# An antibody Fv against a pyridoxamine 5'-phosphate oxidase family protein

Our target is a pyridoxamine 5'-phosphate oxidase family protein from Aeriscardovia sp.

Target sequence: MKLTEEMKDFVNHNLCYVATESDEGKLDLGPKMSMQVLDDSHLMYYERTAGQTYRNLEANGKICIASANLQEKKGFRFYGKVVLHRDGKIFEDACKYAETHSLKKPTVVPVIEVTEIQYLDPARAGKNYEG

Starting Fv, numbered sequentially along each chain: VH: QVQLQETGGGLVQPGGSMKISCVTSGFPLGFPTISWVRQSPGKGLEWVAEIRVFFDETTTYYAPSVKGRFTVSRDDSQNMVYLQMNNLRAEDTGIYYCAQGVFFRHYFLYWGQGTTVTVSS VL: DIVLTQTPLTLPVSPGQRATISCRASQSIGETALFSINWYQQKPGQPPKLLVHAGKLLYSGVPARFSGSGSGTDFTLTIHPVEPEDFATYYCQQSDELPLTFGGGTKLEIK

Here is the predicted structure of the unmutated complex.
Amino acid sequence: MKLTEEMKDFVNHNLCYVATESDEGKLDLGPKMSMQVLDDSHLMYYERTAGQTYRNLEANGKICIASANLQEKKGFRFYGKVVLHRDGKIFEDACKYAETHSLKKPTVVPVIEVTEIQYLDPARAGKNYEG
Amino acid sequence: QVQLQETGGGLVQPGGSMKISCVTSGFPLGFPTISWVRQSPGKGLEWVAEIRVFFDETTTYYAPSVKGRFTVSRDDSQNMVYLQMNNLRAEDTGIYYCAQGVFFRHYFLYWGQGTTVTVSS
Amino acid sequence: DIVLTQTPLTLPVSPGQRATISCRASQSIGETALFSINWYQQKPGQPPKLLVHAGKLLYSGVPARFSGSGSGTDFTLTIHPVEPEDFATYYCQQSDELPLTFGGGTKLEIK
């Protein structure tokens, strides 16, 4: 599913929260400050701690990404399919970015192929983006 | 609702010291980076220093032109960022902005109005 | 350090026309959202204001008459049509590596 220019701009300058679920149904929710647009249909973030979010994604791949901004009166929720990158070009580029910007290197780079987008705007809350 | 305000500028002699401040408010989580950017007629816009807070880690970075002379710090209990400037030179003259960056992306969404530092020999 | 060279230094233009501002980098700038050129507008007595990030993404609230483009070493900010409020100085800035650097500016003036 292609992201609009509005969605790409929004993700690039707002904090995103990531929800995941263990196989037992325990929810995990936290901010991922590195969440960013990889290309027109993918999001990615740098997983540095490899904690519960990572363990949930590795187990079942279930993810929901949400972000909202009160001043802009905008918000989006993203669902998708996750691939975990531990080597290869995407991972190497993320490690290079961390090095050139004096950041802690990622342990893994989750990449999300976006499959569903919902609005969190006050006027459009709960509606799907139809493409 | 994000607001940045610089204070503490003024006139200082070469070789002197000055501390300027930036009051911050209205930050959502995820904007942990504050930079100092200065502007002068001769050099234009120049990134000077940056302070990052990521969870409980604080790191600082400096442009080569000021490294060893300037120190950036922050006091989160007062929502303050400081720039201590030592051994000042004429080329340090300019308007000093504090600017709030987006974590991982190093561009500046919000800028204060600036405070003028004049180093006069 | 990455040096950014803006041309022209001064750009006279009439309202309603197209303005094109160039920014050239001393080395190739990466093509990801994180490795790119950002553009700012500055009016006298005011701080810079973000217009474009990641080379081409318009910041929220920026009019669609602004557009960013380019890759490698050559980047462009285009304003079409130019409106009276657009007369200002424009700066490019790279976020590819520390130290962060800015272009020298392009002053857009009424013709």

Every structure and binding effect here is a model's informed guess, computed rather than measured.

## Heavy CDR3 and the light framework

We begin with heavy Y107F, in CDR3, which our calculations indicate favors complex formation. The tyrosine hydrogen-bonds to the backbone of target N12. Phenylalanine gives up that bond and rests against target N12 and H13, while heavy R105 gains a hydrogen bond to N12. Perhaps the ring settles better against this helix without its hydroxyl. This variant becomes the incumbent, the design we build on and compare with.

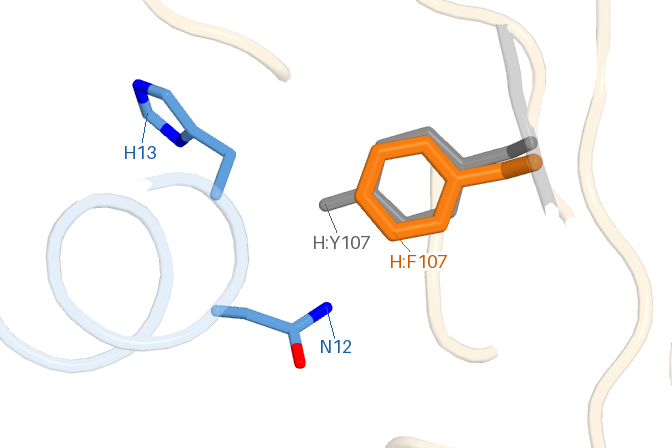
Heavy Y107F beside target N12 and H13, with the old side chain gray, the new one orange and target residues blue. The close-ups each come from a single predicted structure, whose polar contacts are dashed; the discussion ignores those that don't recur across predictions.

Next comes light H53F, in the framework. The predicted outcome is a greatly destabilized complex. The histidine lies against target D9 and N12 and hydrogen-bonds to both. Phenylalanine cannot make those bonds, which may be why the model finds no reliable placement for the variant. We keep the histidine.

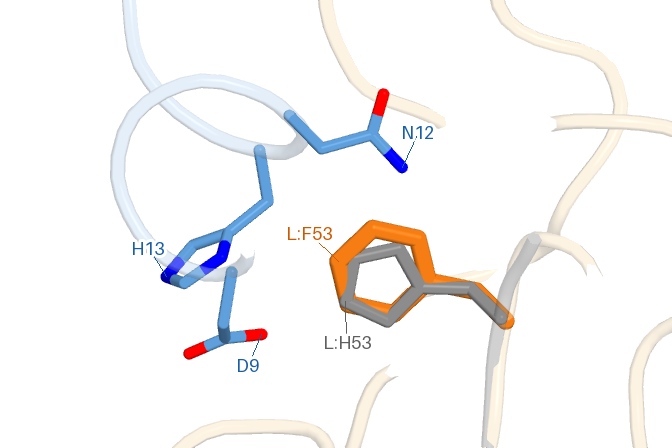
Light H53F, laid onto the earlier design's pose, with target D9, N12 and H13.

The heavy R105L/light L98W variant is predicted to bind far less avidly than the incumbent. In heavy CDR3, leucine touches target N12 and Q36 but lacks arginine's hydrogen bond to N12. In light CDR3, tryptophan stays against target H101 and bonds to its backbone, replacing a backbone bond with target T100. Light H53 and heavy F107 also lose interactions with N12, and heavy R52 its bond to target S102. We cannot divide the blame, and we take neither substitution.

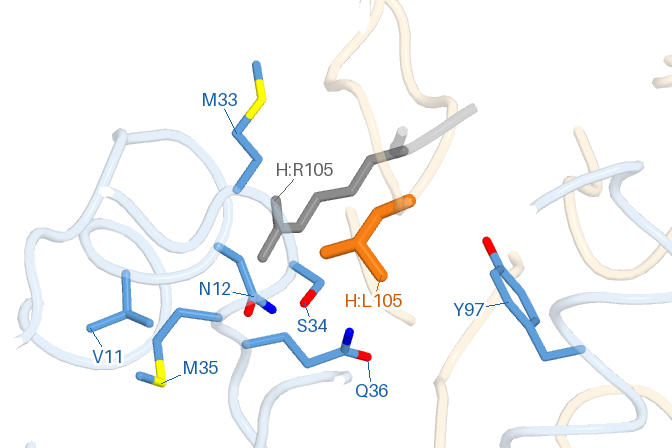
Heavy R105L with target N12, Q36 and their neighbors.

## Light CDR1 and the CDR3 loops

With heavy F103W/light L34W, the modelled grip neither tightens nor loosens. Heavy 103 keeps target M33 but leaves L15. Light 34, in CDR1, comes away from target Y46 and Y97 and only grazes L38. The contacts look poorer, so they don't explain the tie. The incumbent stays.

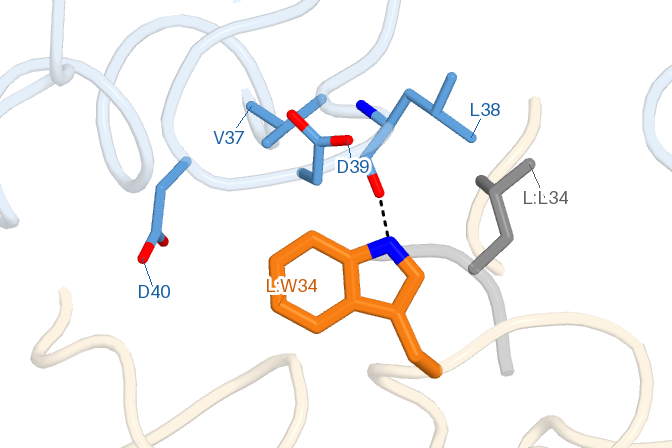
Light L34W near target V37, L38, D39 and D40, with the old binder laid onto the new pose.

Our calculations find light E97Q, in CDR3, neutral toward complex formation. Glutamate and glutamine both lean on target T100, and heavy F54 picks up target R48. The negative charge seems to matter little here, and we keep the incumbent.

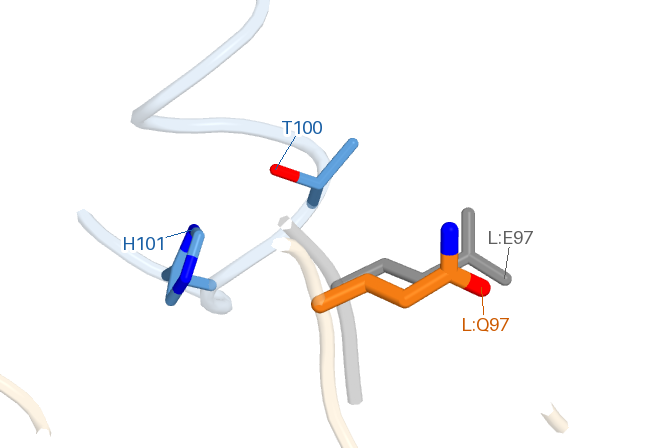
Light E97Q with target T100 and H101.

For heavy F103M, the predicted outcome is an essentially unchanged complex. Methionine holds on to target M33 and exchanges L15 for L103. Taken with the tryptophan, this suggests a position that accepts various large hydrophobic side chains. Phenylalanine remains.

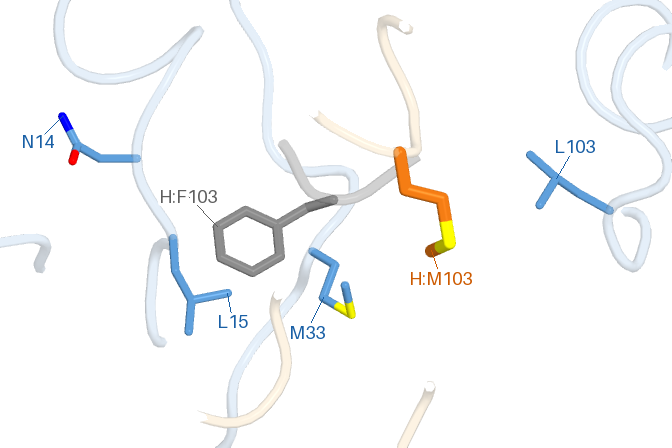
Heavy F103M with target L15, M33 and L103.

## Around the target's first helix

The light H53T variant is expected to bind far less avidly than the incumbent. Threonine makes no lasting contact where histidine bonds to target D9 and N12. Light L57 also loses N12, and heavy R52 its bond to target S102. Phenylalanine offers a ring and threonine offers polarity, so I infer that this site needs reach and hydrogen bonding together. Histidine stays.

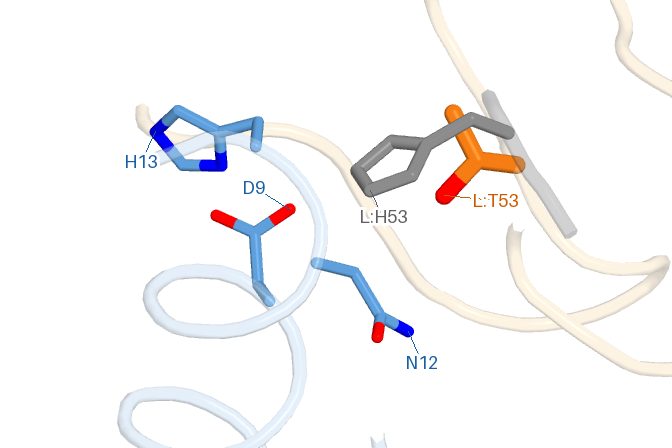
Light H53T with target D9, N12 and H13.

With heavy R105L/light D96T, the predicted grip loosens. Threonine in light CDR3 preserves the backbone bond to target T100. Leucine again touches target N12 and Q36 without hydrogen bonding, and light H53 again loses its bond to N12. That repetition casts suspicion on the leucine, though we never see it alone. We drop both substitutions.

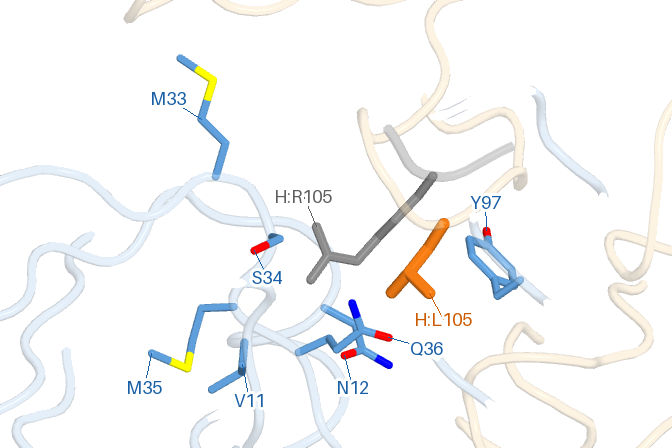
Heavy R105L with target N12, M35, Q36 and nearby residues.

Our calculations indicate that light L57A, in CDR2, strongly disfavors complex formation. Leucine covers target K8 and N12, and with alanine the binding arrangement becomes uncertain. A methyl group is presumably too small to cover that face of the helix, so we retain leucine.

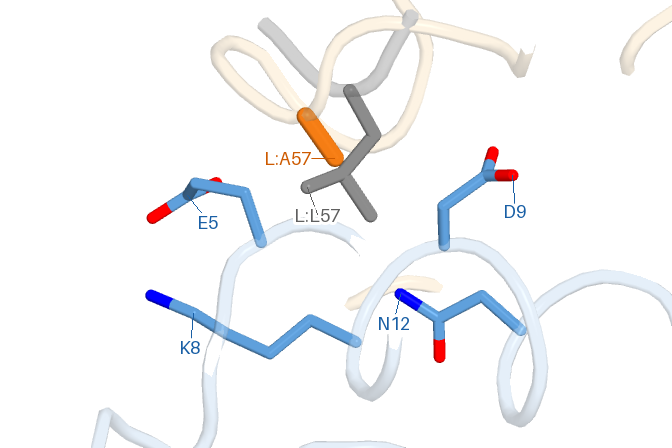
Light L57A with target E5, K8, D9 and N12.

Now take light F35S/Y59G. The computed outcome is a severely destabilized complex. Light F35, in CDR1, sits against target K96 and Y97, and light Y59, in CDR2, against target H13. With both rings gone, the model cannot place the antibody with confidence. Either loss could be responsible, and the incumbent stands.

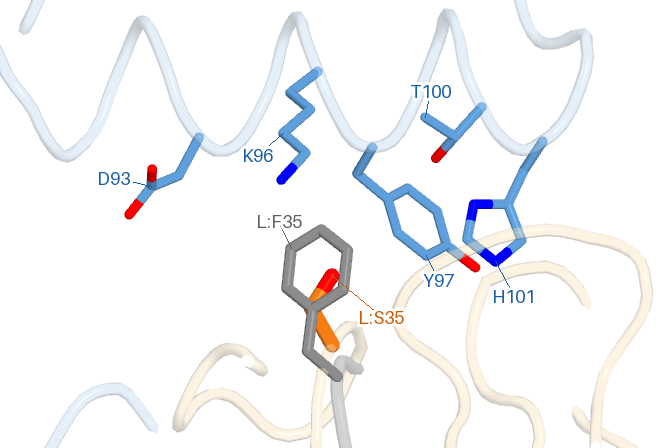
Light F35S with target K96, Y97 and their neighbors.

## The heavy-chain loops and their neighbors

The heavy R52G/R105K variant is predicted to bind more avidly than the incumbent. Glycine in CDR2 gives up arginine's bonds to the backbone of target H101 and S102. Lysine at heavy 105 bonds to the backbone of target V11, N12 and M35, and heavy F54 gains target R48. A compact ammonium group plausibly suits a cluster of backbone carbonyls, but this step cannot separate the two substitutions. We carry both forward.

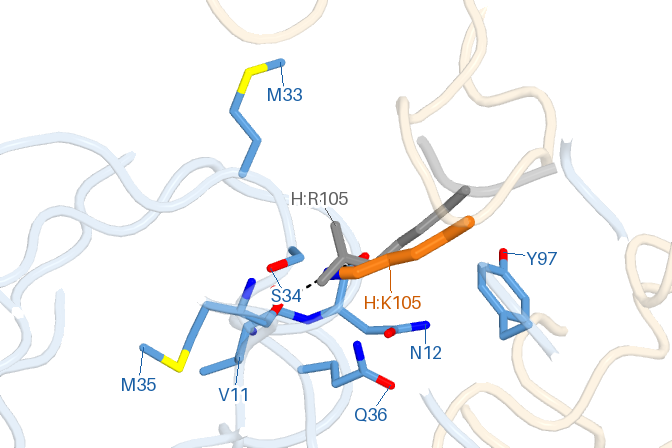
Heavy R105K with target V11, N12, M35 and surrounding residues.

With heavy L109A/light Y59H, the modelled grip loosens sharply. Alanine, in heavy CDR3, loses leucine's contact with target H13. The new histidine keeps touching H13 and adds a bond to target D9, yet light H53 and L57 both lose interactions with target N12. That disturbance may outweigh the new bond. Neither substitution is kept.

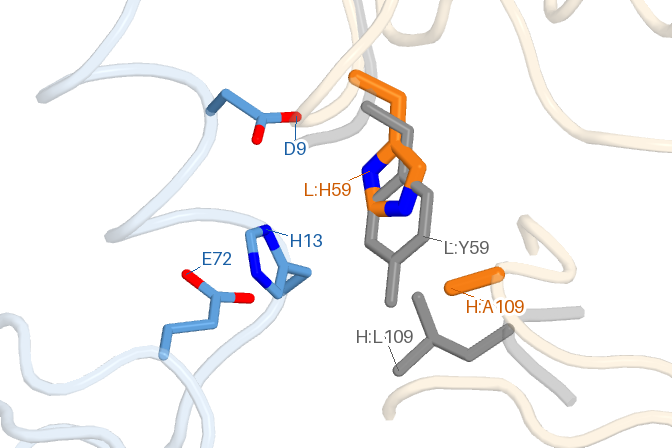
Light Y59H and heavy L109A with target D9, H13 and E72.

Our calculations indicate that heavy F104L/L109R strongly disfavors complex formation. Leucine at heavy 104 keeps target S34 and the backbone-mediated bond to Y97, but loses Y46 and L103. Arginine bonds to target H13 and forms a salt bridge with E72, which looks attractive. But light H53 and L57 lose the same N12 interactions as in the previous step, and heavy Y61 loses its bond to target S102. Replacing heavy L109 may unsettle its neighbors, although no step isolates it. We stay with the incumbent.

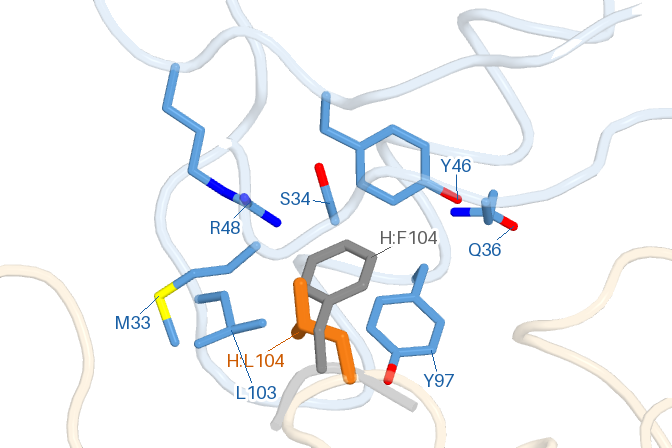
Heavy F104L with target S34, Y46, Y97, L103 and nearby residues.

For heavy G30L/V102L, the predicted outcome is a more stable complex. In CDR1, leucine just brushes target L15 and Y17, where glycine has no steady partner. In CDR3, the longer side chain keeps target H13 and reaches M33. Heavy F31 and F55 now meet target P31, and heavy E57 forms a salt bridge with target R48 as heavy F54 leaves it. The pair seems to broaden the hydrophobic contact, and becomes the incumbent.

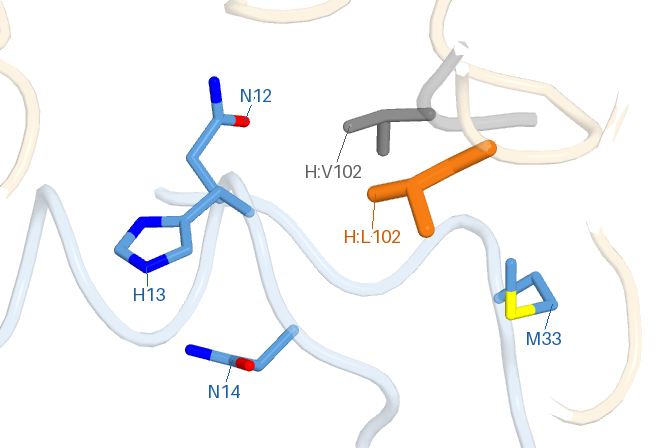
Heavy V102L with target N12, H13, N14 and M33.

The heavy F54D/F104P variant is expected to bind about as well as the incumbent. Aspartate, in CDR2, trades target M33 for a salt bridge with R48, but heavy E57 loses its own bridge there. Proline keeps target M33, S34 and the bond to Y97 while shedding phenylalanine's wider contacts. So an aromatic ring is apparently dispensable at heavy 104, at least in this pairing. The incumbent is unchanged.

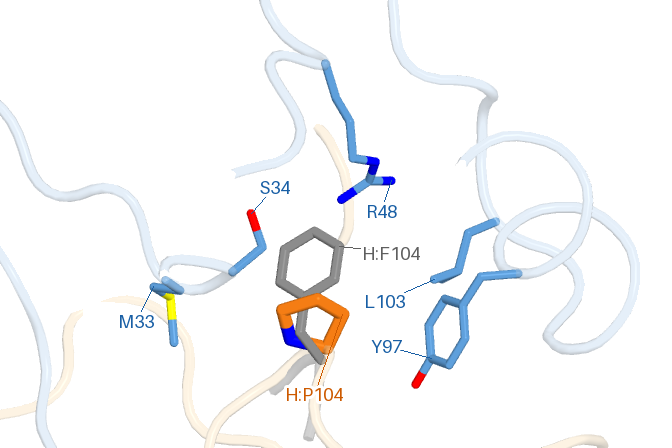
Heavy F104P with target M33, S34, R48, Y97 and L103.

## The whole interface

The best design carries heavy G30L/R52G/V102L/R105K/Y107F with the original light chain. It is predicted to bind far better than the start, and the model is confident in its interface.

Final sequence: VH: QVQLQETGGGLVQPGGSMKISCVTSGFPLLFPTISWVRQSPGKGLEWVAEIGVFFDETTTYYAPSVKGRFTVSRDDSQNMVYLQMNNLRAEDTGIYYCAQGLFFKHFFLYWGQGTTVTVSS VL: DIVLTQTPLTLPVSPGQRATISCRASQSIGETALFSINWYQQKPGQPPKLLVHAGKLLYSGVPARFSGSGSGTDFTLTIHPVEPEDFATYYCQQSDELPLTFGGGTKLEIK

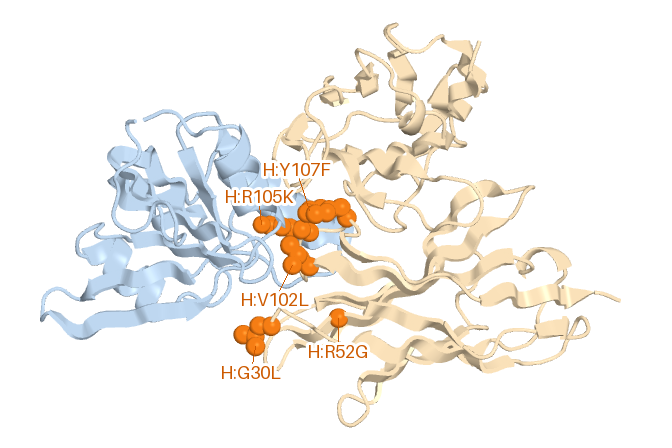
The final complex, with the target pale blue, the binder pale orange and side chains that differ from the start as orange spheres.

So what does this target want? The predictions favor a close hold on its helix from K8 to H13: histidine at light 53 to bond with target D9 and N12, leucine's bulk at light 57, and phenylalanine over tyrosine at heavy 107. At heavy 105 they appear to favor a positive hydrogen-bond donor, with lysine reaching the backbone of target V11, N12 and M35.

Around target P31 and M33, they favor hydrophobic coverage, including the paired leucines at heavy 30 and 102. Against the helix bearing target Y97, the best design keeps light F35 and a backbone bond from heavy 104. Heavy 103 and light 97 tolerate similar side chains.

The predictions argue against replacing light H53, shrinking light L57, or stripping the rings from light 35 and 59 together. More tentatively, avoid leucine at heavy 105 and changes to heavy L109. And be wary of a new hydrogen bond or salt bridge that comes at the expense of the contacts around target N12.